Substitutions in a minibinder directed at a Pseudoclavibacter peroxiredoxin

The binder covered a surface made largely of loops on the thioredoxin-dependent peroxiredoxin from Pseudoclavibacter. This surface combined a basic patch around the start of a helix, exposed backbone groups and several nonpolar side chains. The 82-residue minibinder met it mainly through helix 3, with a smaller contribution from helix 2.

Target sequence: MVTTLSVGDSAPDFALTDQHGEIIRLSDLAGSPVVVYFYPKAGTRKCTQQACDFRDNYAALSDAGVTVLGISLDQPRELAIFGEEQQVPYSLLSDSGATAMEWGAWGERPVAGIAGTGVIRSTFIVDASGKLSWVAYDIDPDGHVEELRATLGI

Starting binder sequence: SNHFSLSQLRRLRELALEIKADHERYVQSPGARQFYRDLEARYGRGEISKDEAIDIRESLEEWIHNEFVFRIGQAVEEARRQ

Here is the predicted structure of the unmutated complex.
């Protein structure tokens, strides 16, 4: 159903609207590393923790030339509110679900007997050439950004 | 073009109302009500912390939100192909 990605794969391209109404195209960011992370919904505690952890580490990531993109199914205006409330300094992108599915960050999980699908919390590093250098599906926010920085050697 | 014909707009409205009605029926269902009662009871018995109860409830909210957005997206794509 959904095909997962592996290290060495070309990162599927996308062009998504950010919280400011601007189109962010992944292929335009070639030449430097990009962290792409998917999360289920802006404003829940775990999604907020993850965004804030990236925010708190953004100076180090940015100084190393790393761009951070957070992707969810929220509308741009919802992302603008979330980004303002949490003072997120990087781009939050609005997906219809198609990008998450293309990246394999989509799955089924029964919760209280509900049969449904949605975003699986996942993080990727896209290297300067557009290839995936790191792939992590179904992550827990606790300690995640620290692990990511260790992988990047920063 | 991103423009929809009048018939496509009527179809989109019908699909959106149907999806919304299904979502409401789920949220109000005996199963969903029992889930919330069980969660409240577990918290009241001290089996889970307040933070744990919130995390469990929000995980469900995340999946319901994603399912709703996904179904709307599929309805839009269906309407465009009409």
């Amino acid at each position: 159903m959904v095909t997962t990605l592996s290290v060495g794969d070309s990162a599927p391209d996308f062009a998504l609207t950010d919280q400011h109404g601007e189109i962010i195209r992944l292929s335009d960011l070639a030449g430097s590393p990009v962290v792409v992370y998917f999360y289920p919904k802006a404003g829940t505690r775990k999604c907020t923790q993850q965004a804030c952890d990236f925010r708190d580490n953004y100076a180090a990531l940015s100084d190393a030339g790393v761009t951070v993109l957070g992707i969810s199914l929220d509308q741009p205006r919802e992302l603008a509110i979330f980004g303002e409330e949490q003072q997120v300094p990087y781009s939050l992108l609005s997906d219809s679900g198609a990008t998450a599915m293309e990246w394999g960050a989509w799955g089924e999980r029964p919760v209280a007997g509900i049969a449904g699908t949605g975003v699986i919390r996942s993080t990727f590093i896209v290297d300067a050439s557009g290839k995936l250098s790191w792939v992590a599906y179904d992550i827990d926010p606790d300690g995640h950004v620290e692990e990511l920085r260790a992988t990047l050697g920063i | 073009s991103n423009h929809f014909s009048l018939s496509q707009l009527r179809r989109l409205r019908e699909l959106a109302l149907e999806i919304k009605a299904d979502h409401e029926r789920y949220v109000q269902s005996p199963g969903a009500r029992q889930f919330y009662r069980d969660l409240e009871a577990r918290y009241g018995r001290g089996e889970i912390s307040k933070d744990e109860a919130i995390d469990i409830r929000e995980s469900l909210e995340e999946w319901i939100h994603n399912e709703f957005v996904f179904r709307i997206g599929q309805a839009v794509e269906e309407a465009r192909r009409q």

All structures and changes in binding were computational predictions, and none was checked by experiment. Each variant was built on and compared with the reference, meaning the best design up to that point. Substitutions always refer to the binder.

S59W, in helix 3, decreased predicted affinity. The serine had only grazed target R109, whereas the tryptophan lay against both R109 and V111. The added contact did not explain the loss, and the starting design remained the reference.

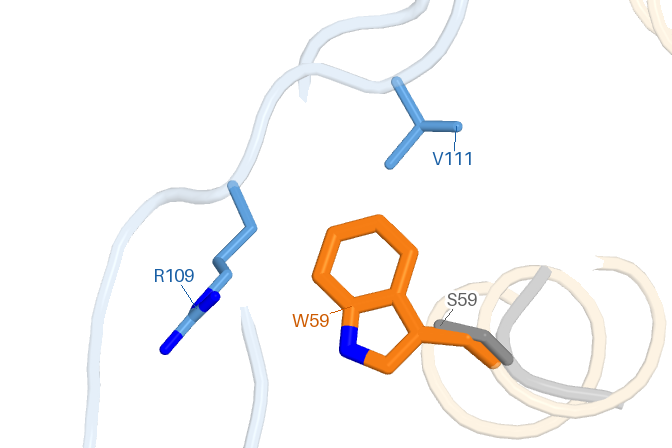
S59W beside target R109 and V111, with the old side chain in gray, the new one in orange and target residues in blue. These views use one predicted model apiece and draw its polar contacts as dashes; the text goes by what most predictions agree on, which may be fewer bonds.

The helix 3 pair W63E and N66I lowered predicted affinity sharply. Binder W63 had rested on target R109, T117, G118 and I120, while binder N66 had hydrogen-bonded to the backbone of target P40 and V119. An isoleucine side chain cannot form such bonds, but the variant could not be placed reliably, and the loss could not be assigned to either substitution.

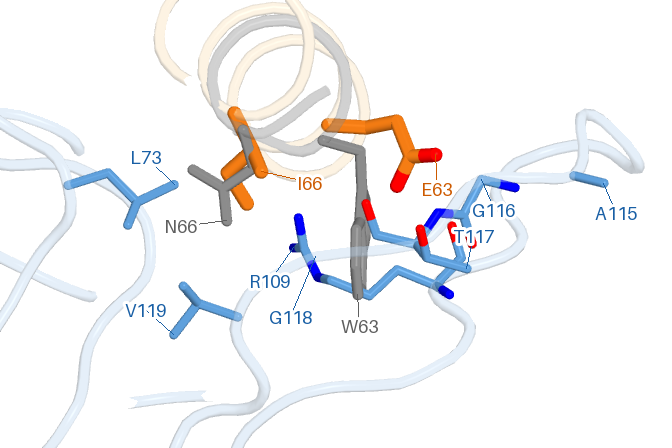
W63E and N66I with target L73, R109 and A115 through V119.

With E62H, also in helix 3, predicted affinity fell steeply. The glutamate had packed against target P40, K41 and T44, hydrogen-bonded to T44 and formed a salt bridge with R121. No dependable pose emerged for the variant, but a mostly neutral histidine would probably forfeit the charge pairing.

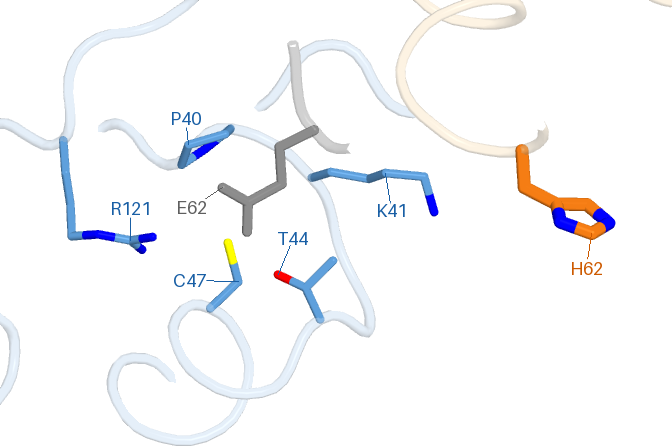
E62H overlaid on the reference pose, with target P40, K41, T44 and R121.

E62D decreased predicted affinity, and its binding geometry was uncertain. Aspartate retained the negative charge on a side chain one methylene shorter, which suggested that reach toward target T44 and R121 mattered as well as charge.

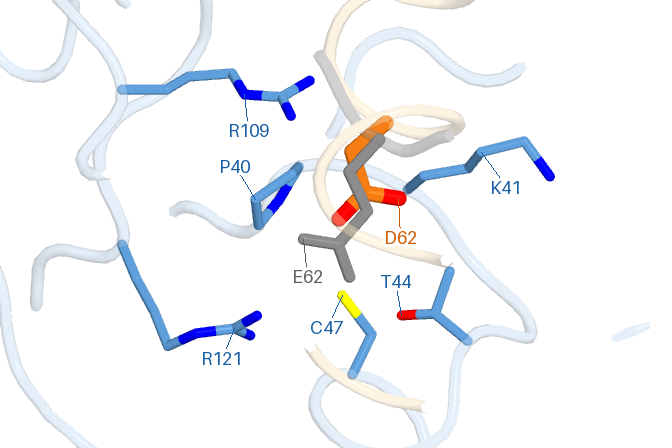
E62D near target P40, T44, R109 and R121.

The single substitution N66L reduced predicted affinity and left the complex poorly defined. Leucine is close to asparagine in size but lacks its amide. The likely cost was the loss of hydrogen bonds to the backbone of target P40 and V119, since covering polar backbone without supplying a partner is generally unfavorable.

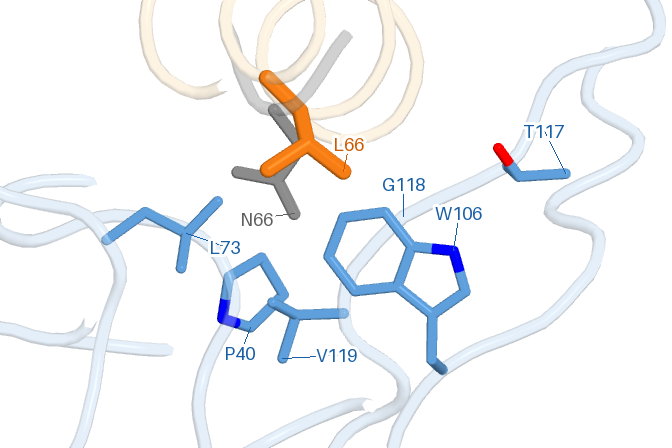
N66L among target P40, L73, W106 and V119.

G31E in helix 2, combined with V69M in helix 3, produced a large increase in predicted affinity. Valine had touched only target L73, and the longer methionine reached Q75 as well. Binder D55 also gained contact with target K46. Position 31 had no persistent target contact before or after, although replacing glycine can stabilize a helix. The two effects were not separated, and both substitutions entered the new reference.

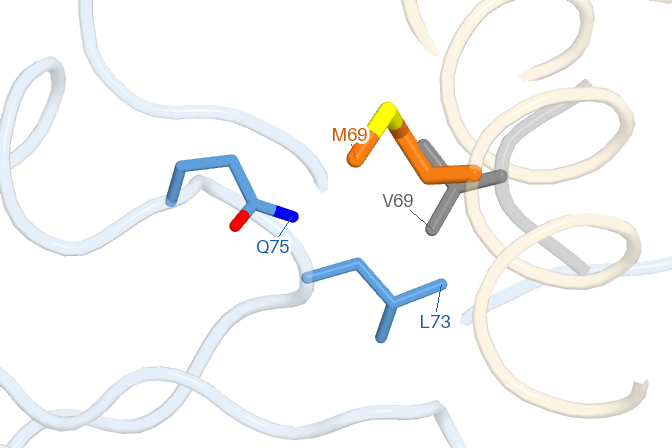
V69M beside target L73 and Q75.

Introducing L60Y and E62N into helix 3 greatly decreased predicted affinity. Position 60 lay against target V111 with either side chain. Binder N62 still touched target P40 and K41 but lost the hydrogen bond to T44 and the salt bridges to R109 and R121. Given the earlier single substitutions, position 62 was the more plausible cause, though a contribution from the tyrosine was not excluded.

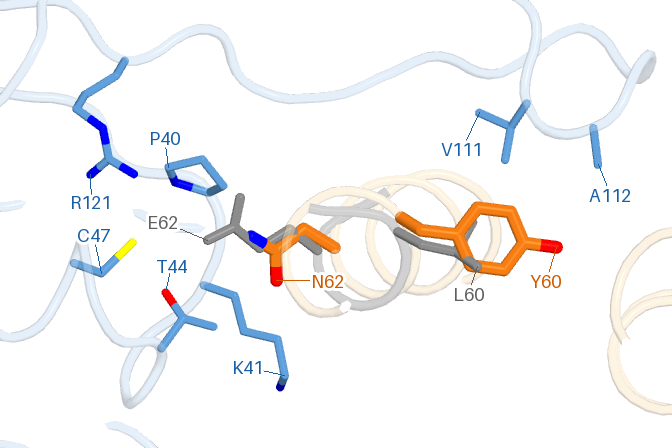
L60Y and E62N with target P40, K41, T44, V111 and R121.

I54Q, in helix 3, left predicted affinity essentially unchanged and was not retained. Both side chains leaned on target R45, suggesting that this contact did not require a strictly hydrophobic residue.

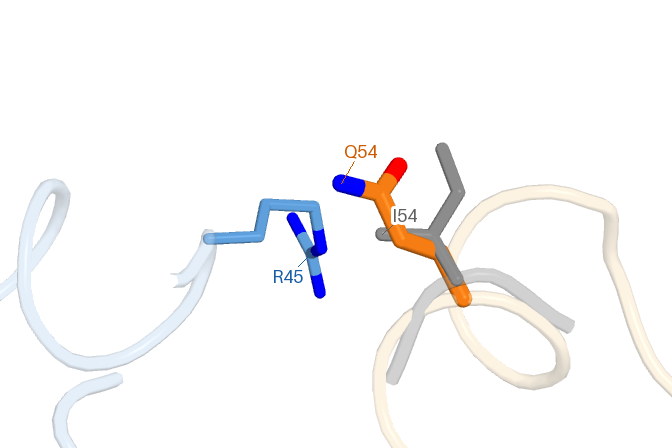
I54Q next to target R45.

The variant carrying D51E and D55W, early in helix 3, had lower predicted affinity. Both aspartates had formed salt bridges with target R45. Binder E51 kept its bridge but lost its packing, and W55 contacted only target K46. Reduced charge pairing with R45 may have outweighed the new packing of binder E58 against that arginine.

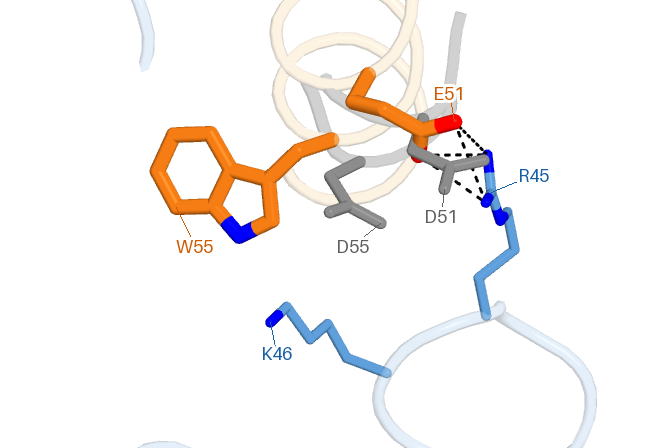
D51E and D55W beside target R45 and K46.

D55N together with F70Y, both in helix 3, decreased predicted affinity. The neutral N55 lost the salt bridge to target R45, and binder E58 packed on that arginine in place of D51. Binder F70 had touched target G97, M101 and W106, whereas the more polar tyrosine kept only the last two. Either substitution could have been responsible.

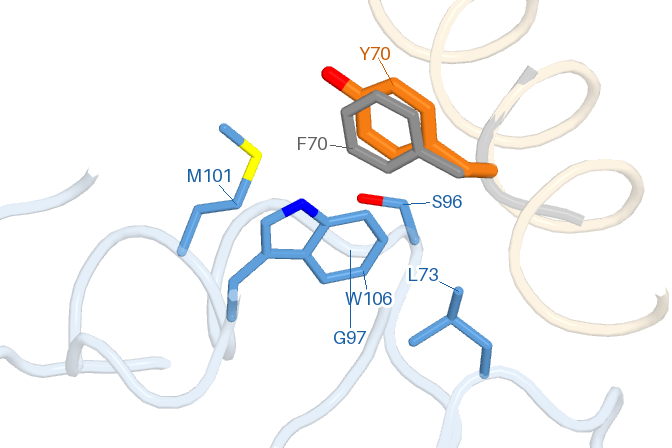
F70Y with target G97, M101 and W106.

E62R caused a large drop in predicted affinity. The variant had no reliable placement, but it presumably brought a positive charge to the site where glutamate had paired with target R109 and R121.

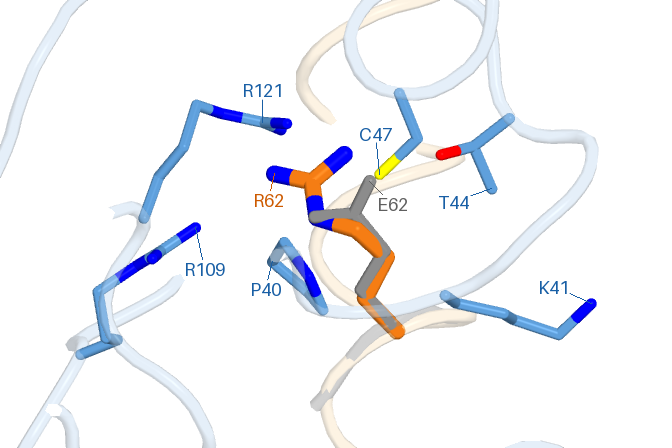
E62R near target T44, R109 and R121.

W63N increased predicted affinity and was carried into the reference. The tryptophan had lain along the target loop from I114 to T117, whereas the smaller asparagine hydrogen-bonded to both the backbone and the side chain of target R109. Binder F35 and N66 also gained contacts with target I114 and W106, respectively. Well-placed polar groups therefore appeared to suit this loop better than aromatic bulk.

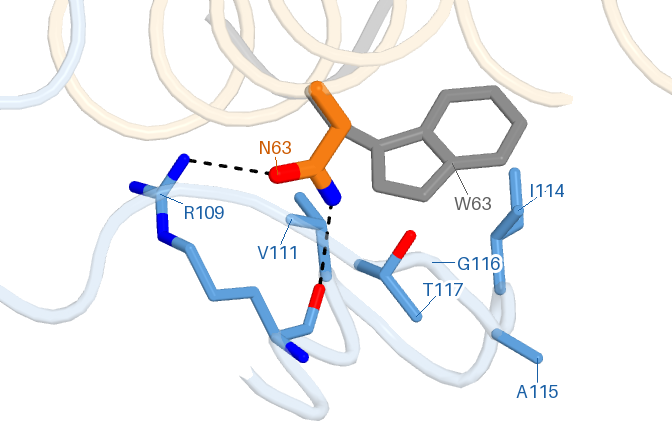
W63N with target R109, V111 and I114 through T117.

Combining S59F and N63S in helix 3 lowered predicted affinity. The phenylalanine added target R109 to the existing contact with V111. Binder S63 kept a hydrogen bond to the R109 side chain but lost the one to its backbone. Several contacts formed elsewhere, while those that F35 and N66 had just gained disappeared. Serine's shorter reach or bulk at position 59, as in S59W, could have accounted for the decrease.

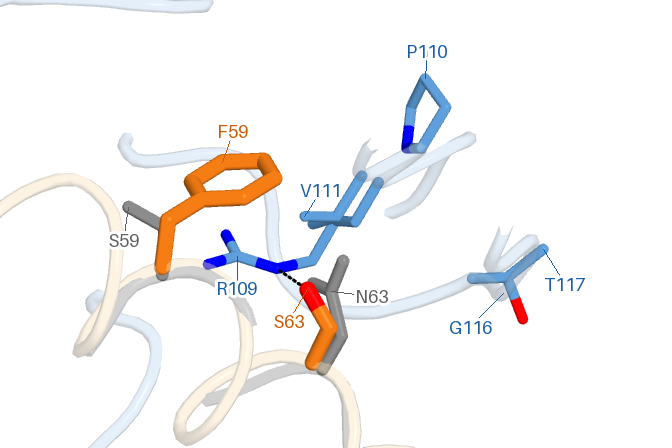
S59F and N63S near target R109, V111, G116 and T117.

For E58R with F70K, both in helix 3, predicted affinity decreased greatly, and no trustworthy pose was obtained. Binder E58 had touched target T44 and hydrogen-bonded to the backbone of R45, while binder F70 had covered target G97, M101 and W106. Positive charges would be expected to suit neither the basic patch nor the nonpolar one, but their separate effects were unknown.

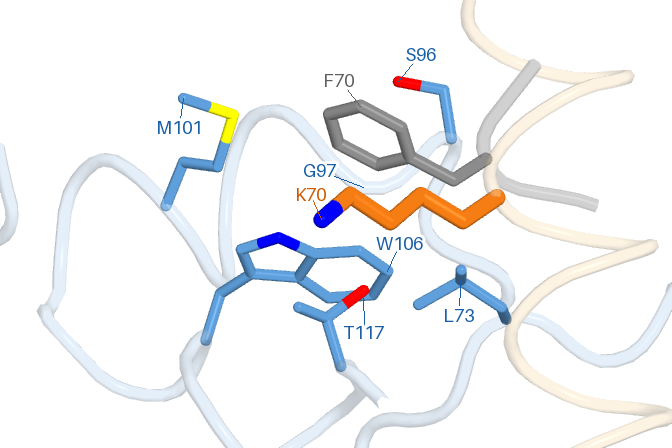
F70K overlaid on the reference pose, with target G97, M101 and W106.

G73N, late in helix 3, made no appreciable difference to predicted affinity and was not kept. Glycine had scarcely reached target S96, whereas asparagine packed against it and hydrogen-bonded to its backbone. Binder E67 gained a bond to the backbone of target T117, but binder E77 lost its bond to S96, so the changes may have offset one another.

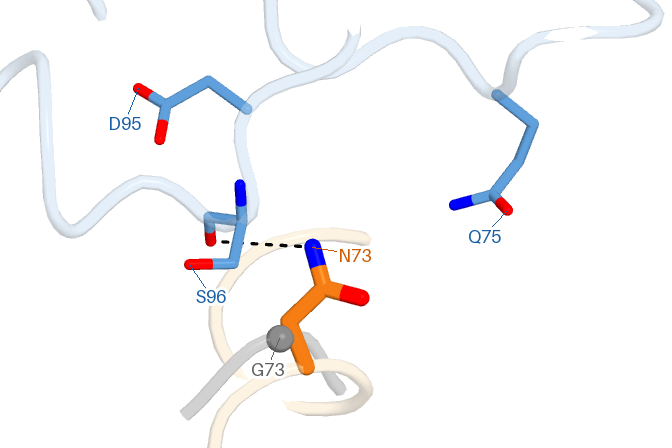
G73N beside target Q75, D95 and S96.

E62R, now made on the reference containing N63, strongly decreased predicted affinity. The arginine fitted against target P40, K41 and T44, but lacked the hydrogen bond to T44 and placed its charge close to R109 and R121. This arrangement supported the inference that repulsion had replaced a salt bridge.

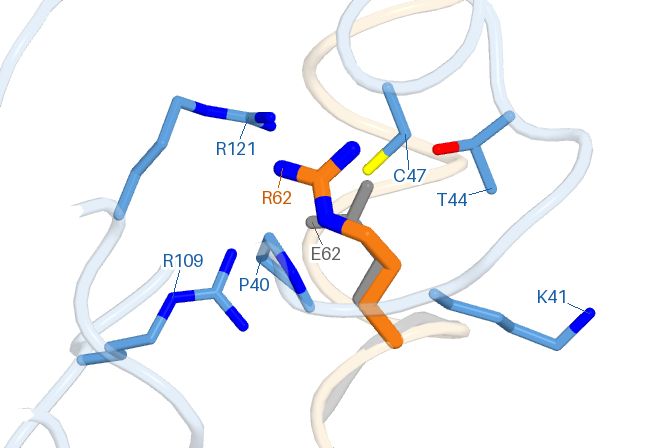
E62R among target P40, K41, T44, R109 and R121.

N63L reduced predicted affinity. Leucine settled against target G116 and T117 and gave up both hydrogen bonds to R109. Like the comparison with tryptophan, this suggested that nonpolar packing here was worth less than the bonds made by asparagine.

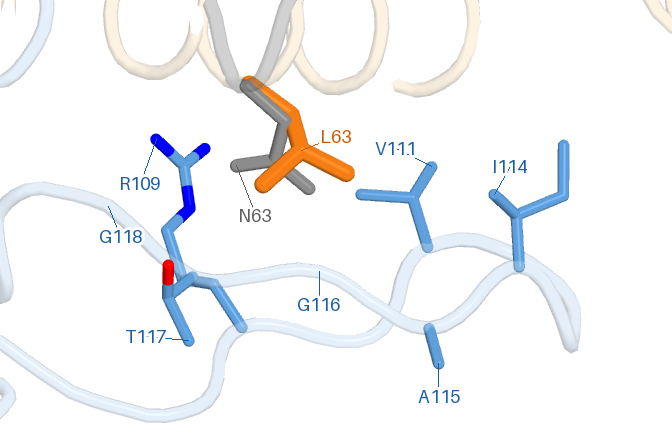
N63L with target R109, G116 and T117.

The helix 3 substitutions E61D and E77K together decreased predicted affinity. Position 61 stayed in marginal contact with target K41. Binder E77 had packed against target S96 and hydrogen-bonded to it, while lysine made no lasting contact. That bond had also been lost with G73N at no net cost, so it was at best a partial explanation.

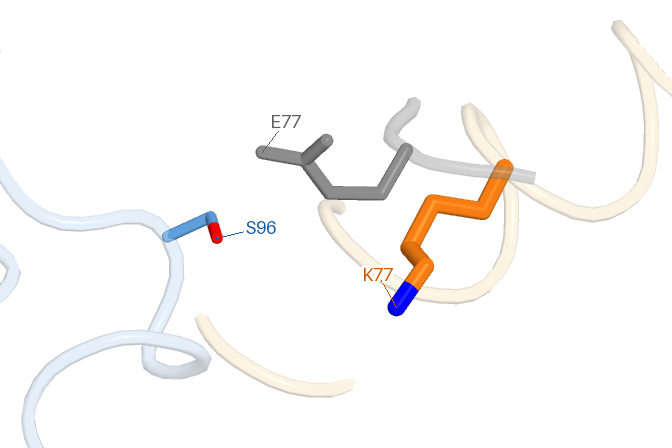
E77K near target S96.

A32I, in helix 2, raised predicted affinity and joined the reference. Alanine had made no consistent target contact, and isoleucine only brushed target I114. However, binder E31 and L60 now packed on I114 and binder N63 on target G116, although binder E77 lost its hydrogen bond to target S96. The benefit may have been indirect, with the larger side chain helping to seat helices 2 and 3 against the loop.

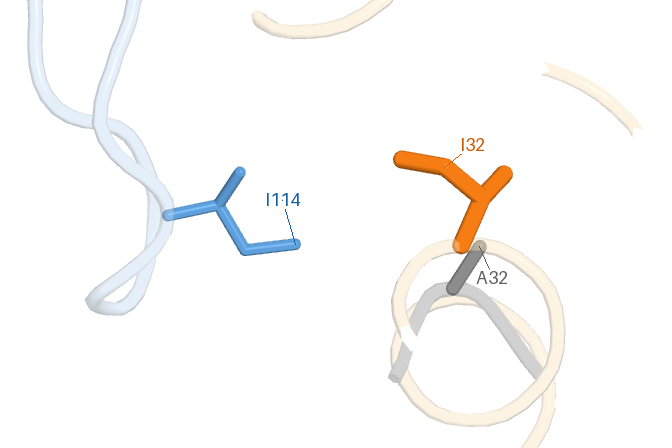
A32I beside target I114.

The best design overall carried G31E, A32I, W63N and V69M. Its interface was modelled with confidence, and its predicted affinity was far higher than that of the starting design.

Final binder sequence: SNHFSLSQLRRLRELALEIKADHERYVQSPEIRQFYRDLEARYGRGEISKDEAIDIRESLEENIHNEFMFRIGQAVEEARRQ

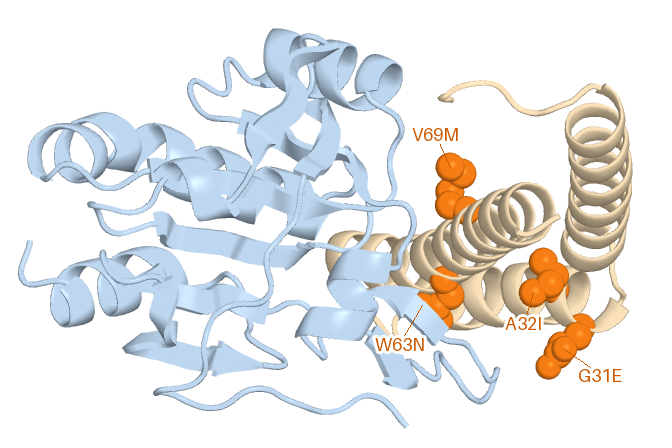
The final complex, with the target in pale blue, the binder in pale orange and side chains that differ from the start as orange spheres.

Taken together, the predictions favored a binder that presented acidic side chains to the target's basic residues. The clearest preference was for glutamate at position 62, long enough to reach target T44 and pair with R109 or R121. Binder D51 and D55 paired with target R45, and E58 bonded to its backbone, although these three were varied only in double substitutions. Asparagine was favored at binder positions 63 and 66, where its amide could engage target R109 and the backbone of P40 and V119, respectively.

Nonpolar contacts surrounded this polar center in the favored design. Binder M69 lay on target L73 and Q75, F70 on target M101 and W106, and F35 and L60 on the target loop around I114, with isoleucine preferred to alanine at nearby binder position 32. Positions 54 and 73 tolerated the polar replacements tried. The predictions argued against shortening, neutralizing or reversing the charge of E62, against hydrophobic residues at 63 or 66, and against large aromatic residues at 59. Less certainly, they disfavored removing the acid at 55, 58 or 77 and making position 70 more polar.